# Editing a nanobody against a YdhG-like protein

The target is a YdhG-like domain-containing protein from Lewinella sp. 4G2. No binding measurements enter this account: every structure and effect is a prediction.

Target sequence: MLMLDQDQVLDEFYQRLPENQQVIALVLRELIHETLPEVKEKISWGSPFFNGKRNICYLWVPSKKNPNNAGELGICFNYAPDIEHGGYLDMADRTRYGCHYFNSAEEIDVEALRDILLKAWAR

Starting nanobody: QVQLQESGGGLVQAGGSLRLSCAVSGITSSLRLTYWYRQAPGKQRELVAIIDSSGFINYADSAKGRFTISRDNTKNTVYLQMDNLKPEDTAVYYCNAFINLRFYWGQGTQVTVSS

Folding the sequences together gives this model.
């Protein structure tokens, strides 16, 4: 049986994304790693999780079964109610994770996300 | 200040090859996420190829098997080798980069493939 390491599993996640989702995901990935150089990335629950002492955030492909499509790809932050994010993150009906969804890489508010990442890291 | 300059476009017959270059200047760090888009007249732009800081590479279906993206970090340059060109590849090709948490765009280079 072939055992895949985390680098291979991560590459497969990003490789399988449709082109529009892939560009969004790779921009977010670069932003996270440049903002948090000590963050550790691994696949959990089928998605990339970015961890410090605890999970900071993860990337999410929304289900197409839901007619209220939230966007092409999202970023979700752990303990979002404890982060001063100015309403950028949407809790929906969640109690712990708040998310923002994008339809294109140009929609990414790099300054807002950098600020949120730093605040999440500092908790 | 950061600048991206594409070169290598031009007129080529179907079946021919071109090598596009995207030279990045004004940076103090290595290249990170870079990619090629193209846009034909009257059409939406489309992703052609992408390469990130880890060496992850992907291609649009229209480019797979014919185009190759590569990077030379000593020259801060990204390349797109385009082989077996078809008239449908006629477009302005743009290089784009996400460097130091900012987006940068080149001005584009015209590729015209005659039948």
């Amino acid at each position: 049986m072939l055992m895949l390491d985390q680098d291979q599993v991560l590459d497969e996640f990003y490789q399988r994304l449709p082109e529009n989702q892939q560009v969004i995901a790779l921009v977010l990935r670069e932003l996270i790693h440049e903002t948090l150089p000590e963050v550790k990335e691994k696949i959990s629950w089928g998605s990339p999780f970015f961890n410090g002492k605890r999970n900071i955030c993860y990337l999410w492909v929304p289900s197409k079964k839901n007619p209220n499509n939230a966007g092409e790809l999202g970023i979700c932050f752990n303990y979002a109610p404890d982060i001063e994010h100015g309403g950028y993150l949407d809790m929906a009906d969640r109690t712990r994770y708040g998310c923002h969804y994008f339809n294109s890489a140009e929609e990414i508010d790099v300054e807002a996300l950098r600020d949120i990442l730093l605040k999440a890291w500092a908790r | 200040q950061v600048q991206l300059q594409e070169s290598g476009g031009g007129l080529v017959q179907a079946g021919g090859s071109l090598r596009l270059s995207c030279a990045v200047s004004g940076i103090t760090s290595s290249l990170r996420l870079t990619y090629w888009y193209r846009q034909a007249p009257g059409k939406q732009r489309e992703l052609v190829a992408i390469i990130d800081s880890s060496g992850f590479i992907n291609y649009a279906d229209s480019a797979k098997g014919r185009f190759t993206i590569s990077r030379d970090n000593t020259k801060n340059t990204v390349y797109l080798q385009m082989d077996n060109l078809k008239p449908e590849d006629t477009a302005v090709y743009y290089c784009n980069a996400f460097i130091n948490l900012r987006f940068y765009w080149g001005q584009g280079t015209q590729v015209t493939v005659s039948s």

Residues are numbered sequentially along each chain, without an antibody numbering scheme.

The nanobody sits against a helical surface. Its Leu33, Ile50, Phe56, Phe98, Leu101 and Phe103 cover a hydrophobic strip that includes the target's Leu26, Val27, Leu31 and Val110. Alongside, its Arg32 forms salt bridges with target Glu30 and Glu34, and its Asp52 with target Arg29.

Each mutant edits the working design, the best nanobody so far, and is compared with it.

## Mutant 1

Phenylalanine in place of Leu33, with asparagine in place of Phe56, is predicted to destabilize the complex greatly. Leu33 lies against target Leu26, Val27 and Glu30, and Phe56 against target Tyr14, Gln15, Gln22 and Leu26. The mutant has no reliable placement, perhaps through crowding at 33 or lost hydrophobic cover at 56.

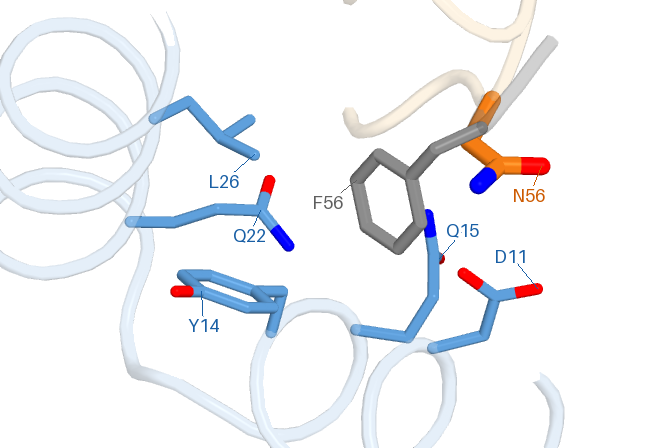
Asparagine in place of Phe56 near target Tyr14, Gln15 and Leu26, with the old side chain gray, the new orange and target residues blue. Dashes in these pictures mark polar contacts in a single prediction; only those that persist from model to model count as bonds in the text.

## Mutant 2

Glutamate in place of Asp52 and phenylalanine in place of Leu101 give a predicted loss. Glu52 keeps the salt bridge to target Arg29, and Phe101 adds contact with target Val110. However, the nanobody's Ser53 stops hydrogen bonding to target Glu30, so the longer acid may disturb CDR2.

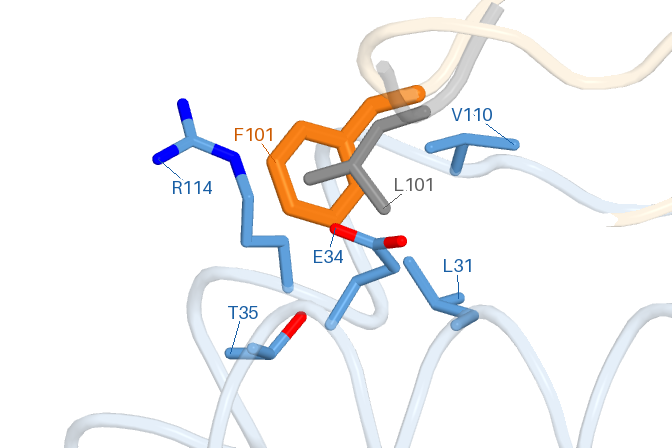
Phenylalanine in place of Leu101, with target Leu31, Glu34, Val110 and Arg114.

## Mutant 3

With aspartate in place of Ser54 and histidine in place of Ile57, predicted binding is sharply reduced. The original residues only graze target Arg29 and Gln15, respectively. The mutant's position is uncertain, and such light contacts do not explain the loss.

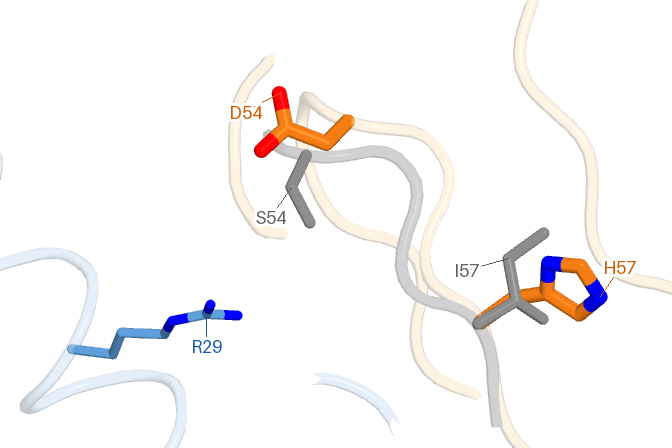
Aspartate in place of Ser54 and histidine in place of Ile57, with target Arg29.

## Mutant 4

Phenylalanine in place of Leu33 and valine in place of Leu101 make the modelled interaction much weaker. No dependable arrangement emerges. Valine may be too short to reach target Leu31, Glu34 and Arg114 as leucine does, though Phe33, shared with mutant 1, is also suspect.

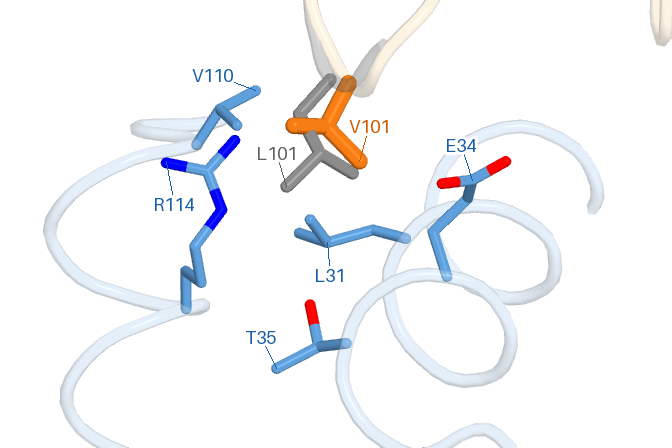
Valine in place of Leu101, with target Leu31, Glu34 and Arg114.

## Mutant 5

Tyrosine in place of Asn58, with glycine in place of Phe103, reduces predicted binding. Tyr58 trades hydrogen bonds to target Gln15 and Gln22 for one to Glu19. Glycine gives up the ring's contacts with target Val27 and Ala105, and the nanobody's Arg45 loses its salt bridge to target Glu106. Uncovering hydrophobic surface plausibly contributes.

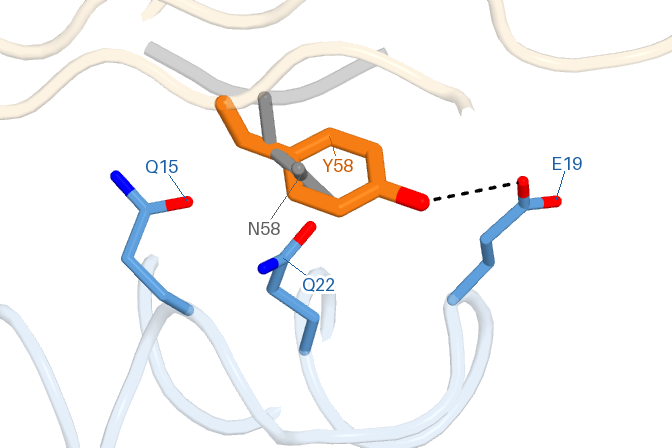
Tyrosine in place of Asn58, with target Gln15, Glu19 and Gln22.

## Mutant 6

Serine in place of Arg32 and lysine in place of Phe98 bring a large predicted loss. The mutant cannot be placed with confidence. Serine cannot reproduce the salt bridges to target Glu30 and Glu34, while lysine brings charge where a ring meets target Val27, Leu31 and Val110. Either could be costly.

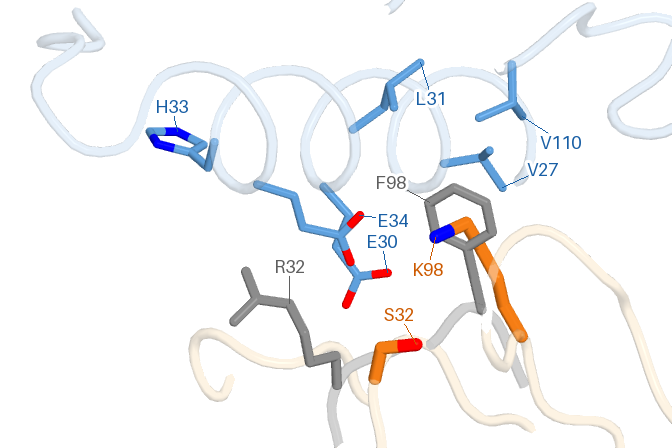
Serine in place of Arg32 and lysine in place of Phe98, with target Val27, Glu30, Leu31 and Glu34.

## Mutant 7

Leucine in place of Ser53 and tryptophan in place of Ser54 are predicted to destabilize the complex. Leucine lacks the hydroxyl that bonds to target Glu30, and tryptophan adds bulk near target Arg29. With the binding geometry unresolved, these remain possible explanations only.

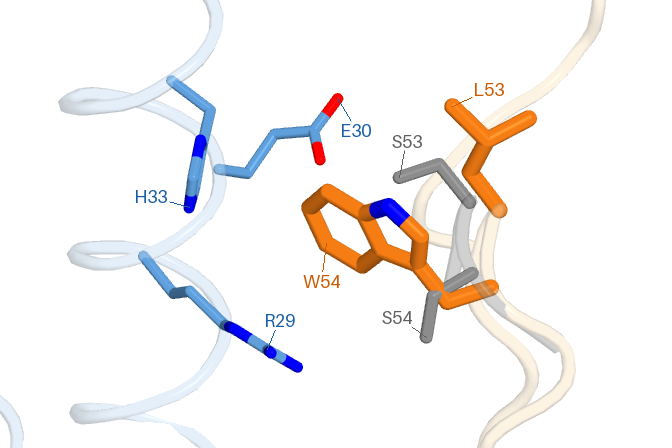
Leucine in place of Ser53 and tryptophan in place of Ser54, with target Arg29, Glu30 and His33.

## Mutant 8

With tryptophan in place of Leu33 and threonine in place of Ser53, the modelled interaction gets far weaker. No trustworthy placement results. Threonine retains a hydroxyl for target Glu30, so the likelier problem is fitting a large ring against target Leu26 and Val27.

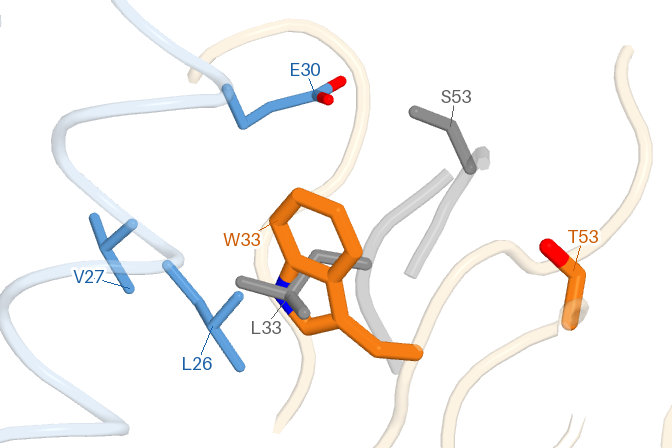
Tryptophan in place of Leu33 and threonine in place of Ser53, with target Leu26, Val27 and Glu30.

## Mutant 9

Threonine in place of Phe56 and tryptophan in place of Phe103 cut predicted binding severely. The model settles on no clear arrangement. Threonine probably covers less of target Tyr14 and Leu26, while tryptophan may crowd target Val27 and Ala105.

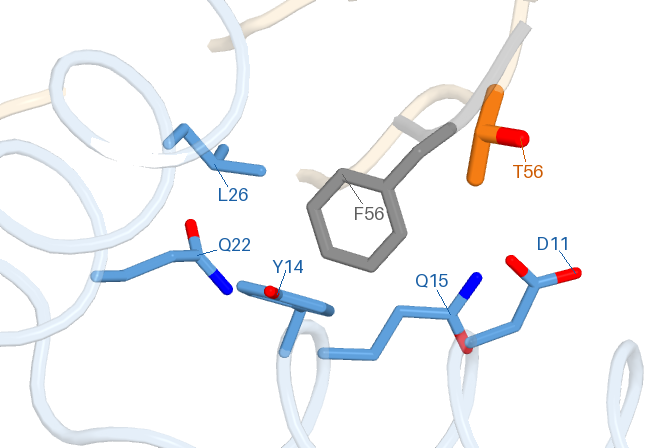
Threonine in place of Phe56, with target Tyr14, Gln15, Gln22 and Leu26.

## Mutant 10

Arginine in place of Asp52, with serine in place of Ile57, gives a predicted loss. Arg52 now pairs with target Glu30 but brings positive charge beside target Arg29, and the nanobody's Ser53 again loses its hydrogen bonds to Glu30. Ser57, like isoleucine, only brushes target Gln15. A new salt bridge may not repay the network it displaces.

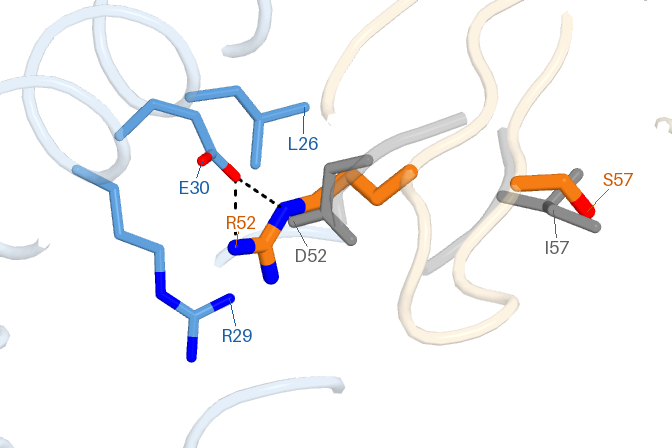
Arginine in place of Asp52 and serine in place of Ile57, with target Arg29 and Glu30.

## Mutant 11

Glutamate in place of both Leu33 and Leu101 is predicted to destabilize the complex strongly. The mutant's placement is unreliable. Each acid would face hydrophobic surface beside a like charge, target Glu30 or Glu34, which probably disfavors both.

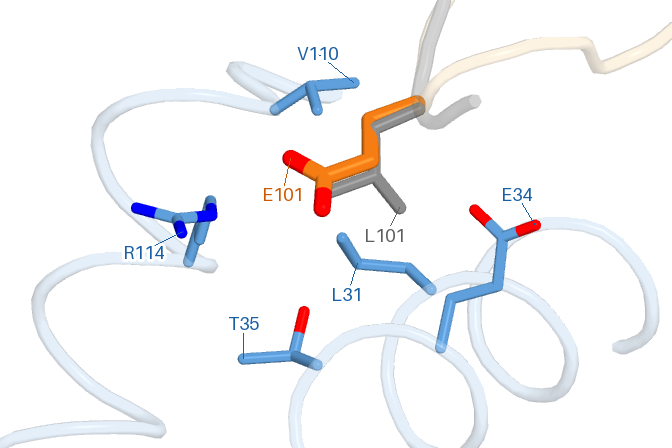
Glutamate in place of Leu101, overlaid on the earlier design's pose, with target Leu31, Glu34 and Arg114.

## Mutant 12

With serine in place of Asn58 and phenylalanine in place of Leu101, predicted binding is improved. Ser58 keeps the hydrogen bond to target Gln22, while the backbone of the nanobody's Ile57 takes over bonding to target Gln15. Phe101 meets target Leu31, Glu34 and Arg114, perhaps covering them more fully than leucine. Neither edit is tested alone, but Phe101's presence here points to Glu52 as mutant 2's problem. Both edits enter the working design.

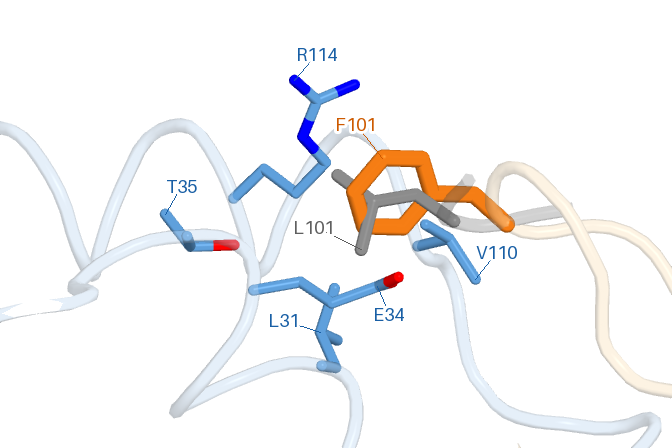
Phenylalanine in place of Leu101, with target Leu31, Glu34, Val110 and Arg114.

## Mutant 13

Aspartate in place of Leu33 and glycine in place of Ser58 produce a steep predicted loss. No convincing geometry emerges. Aspartate would put charge against target Leu26 and Val27, near Glu30, and glycine removes the hydroxyl available to target Gln22.

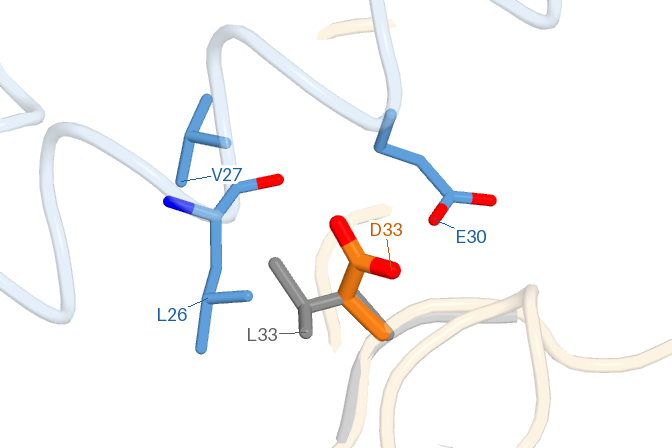
Aspartate in place of Leu33, overlaid on the earlier design's pose, with target Leu26, Val27 and Glu30.

## Mutant 14

Histidine in place of Tyr35 and asparagine in place of Ser58 weaken the modelled interaction greatly. His35 loses tyrosine's now faint contact with target Val23, while Asn58 still hydrogen bonds to target Gln22. The starting design tolerates Asn58, casting suspicion on histidine, but the contacts do not explain so large a loss.

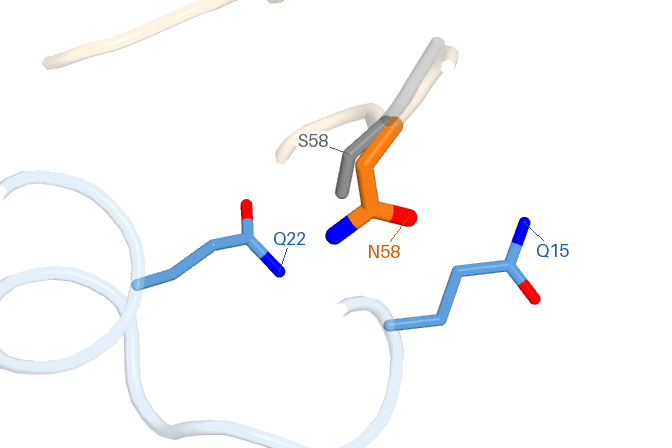
Asparagine in place of Ser58, with target Gln15 and Gln22.

## Mutant 15

Valine in place of Phe56 and proline in place of Ile57 reduce predicted binding. Valine only skims target Asp11 and Gln15 and loses the ring's contacts with Tyr14 and Leu26. Proline, which has no backbone NH, loses the hydrogen bond to target Gln15. Both changes plausibly loosen CDR2.

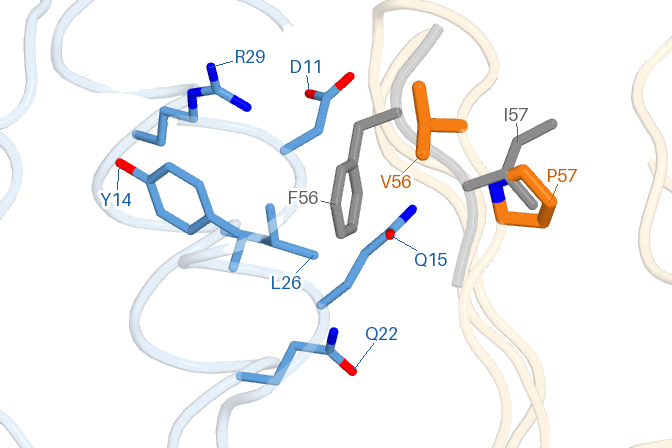
Valine in place of Phe56 and proline in place of Ile57, with target Asp11, Tyr14, Gln15 and Leu26.

## Mutant 16

Lysine in place of both Ile57 and Phe101 is predicted to destabilize the complex. Lys57 preserves the backbone bond to target Gln15. Lys101 reaches target Val110 but leaves Leu31, Glu34 and Arg114, suggesting that the missing ring matters more.

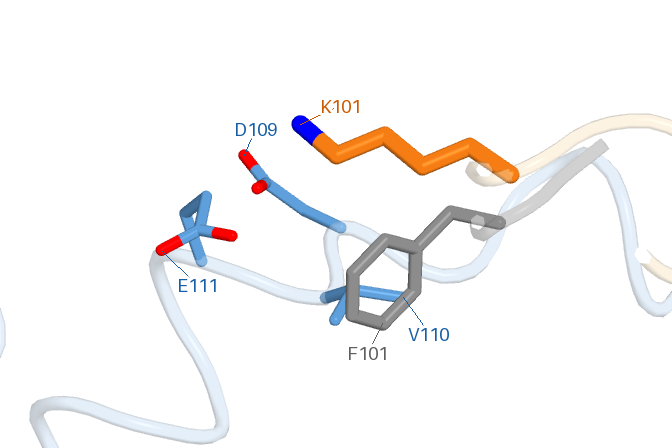
Lysine in place of Phe101, the old binder overlaid on the new pose, with target Asp109, Val110 and Glu111.

## Mutant 17

Leucine in place of Tyr35 and alanine in place of Asn100 give a predicted gain. Leu35 rests against target Val23, which tyrosine only grazes in the working design. Ala100 lightly touches target Glu34, where asparagine has no lasting contact. A closer hydrophobic fit may help, though the edits' effects cannot be separated. Both join the working design.

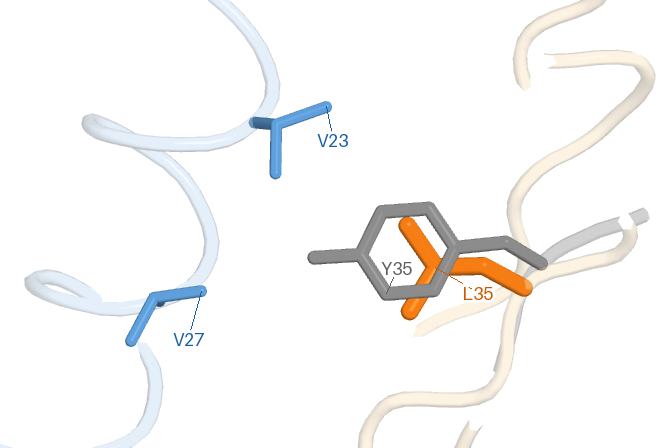
Leucine in place of Tyr35, with target Val23 and Val27.

## Mutant 18

With tyrosine in place of Leu35 and asparagine in place of Asp52, predicted binding is greatly reduced. Tyr35 still contacts target Val23. Asn52 hydrogen bonds to target Glu30, relieving the like-charge pairing but giving up the salt bridge to Arg29. Since earlier working designs carry Tyr35, the lost bridge is the likelier main cause.

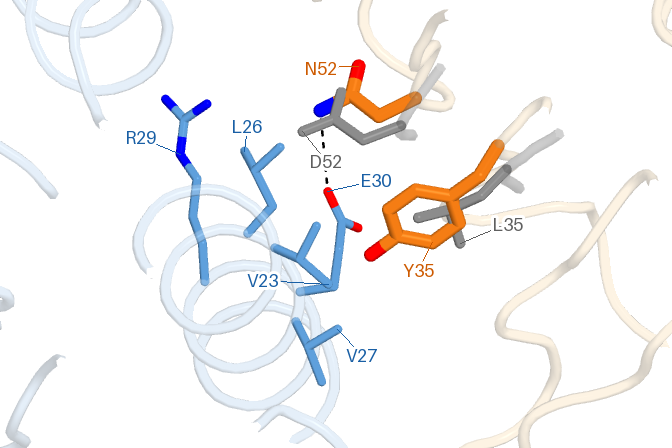
Tyrosine in place of Leu35 and asparagine in place of Asp52, with target Val23, Arg29 and Glu30.

## Mutant 19

Glycine in place of Ser53 and tyrosine in place of Phe101 leave predicted binding essentially unchanged. Glycine loses the hydrogen bond to target Glu30. Tyr101 keeps the ring's contacts and bonds to the backbone of target Glu34, while the nanobody's Ser54 gains a bond to target Arg29. These changes may offset one another, and neither edit is kept.

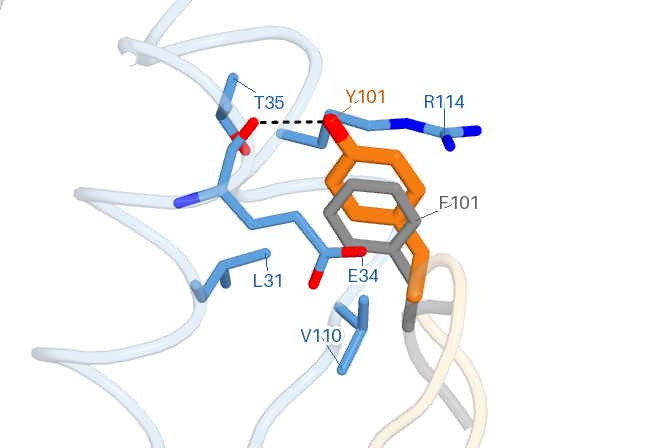
Tyrosine in place of Phe101, with target Leu31, Glu34, Val110 and Arg114.

## The resulting design

Mutant 17 is the best overall, carrying Leu35, Ser58, Ala100 and Phe101. It shows a large predicted gain over the start, with a confidently modelled interface.

Final nanobody: QVQLQESGGGLVQAGGSLRLSCAVSGITSSLRLTLWYRQAPGKQRELVAIIDSSGFISYADSAKGRFTISRDNTKNTVYLQMDNLKPEDTAVYYCNAFIAFRFYWGQGTQVTVSS

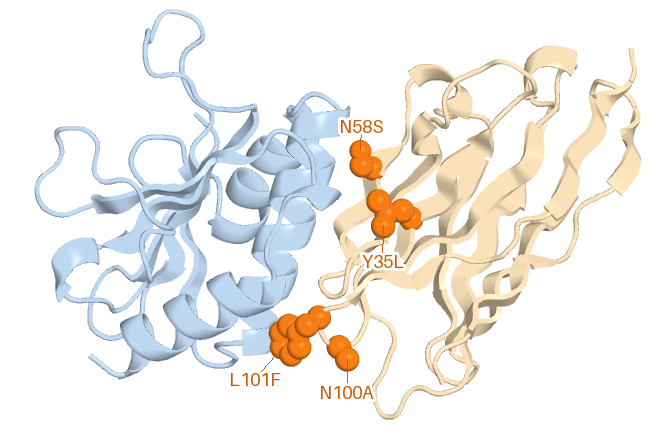
The final complex, with the target pale blue, the binder pale orange and side chains that differ from the start as orange spheres.

## What this target wants

Because the edits come in pairs, preferences at single positions are inferences. The predictions favor hydrophobic cover along the target's helices: nanobody Leu33 against Leu26 and Val27, Leu35 against Val23, Phe56 against Tyr14 and Leu26, and Phe98 and Phe103 against Val27. An aromatic ring at nanobody position 101 suits target Leu31, Glu34, Val110 and Arg114.

Around this strip, they favor nanobody Arg32 facing target Glu30 and Glu34, Asp52 facing target Arg29, and serine at 58 facing target Gln22. Position 57 contributes through its backbone, and 53 appears to accept serine or glycine.

The predictions argue against bulky rings or acids at nanobody position 33, smaller side chains at 56, charges at 98 or 101, and lengthening, neutralizing or reversing the acid at 52.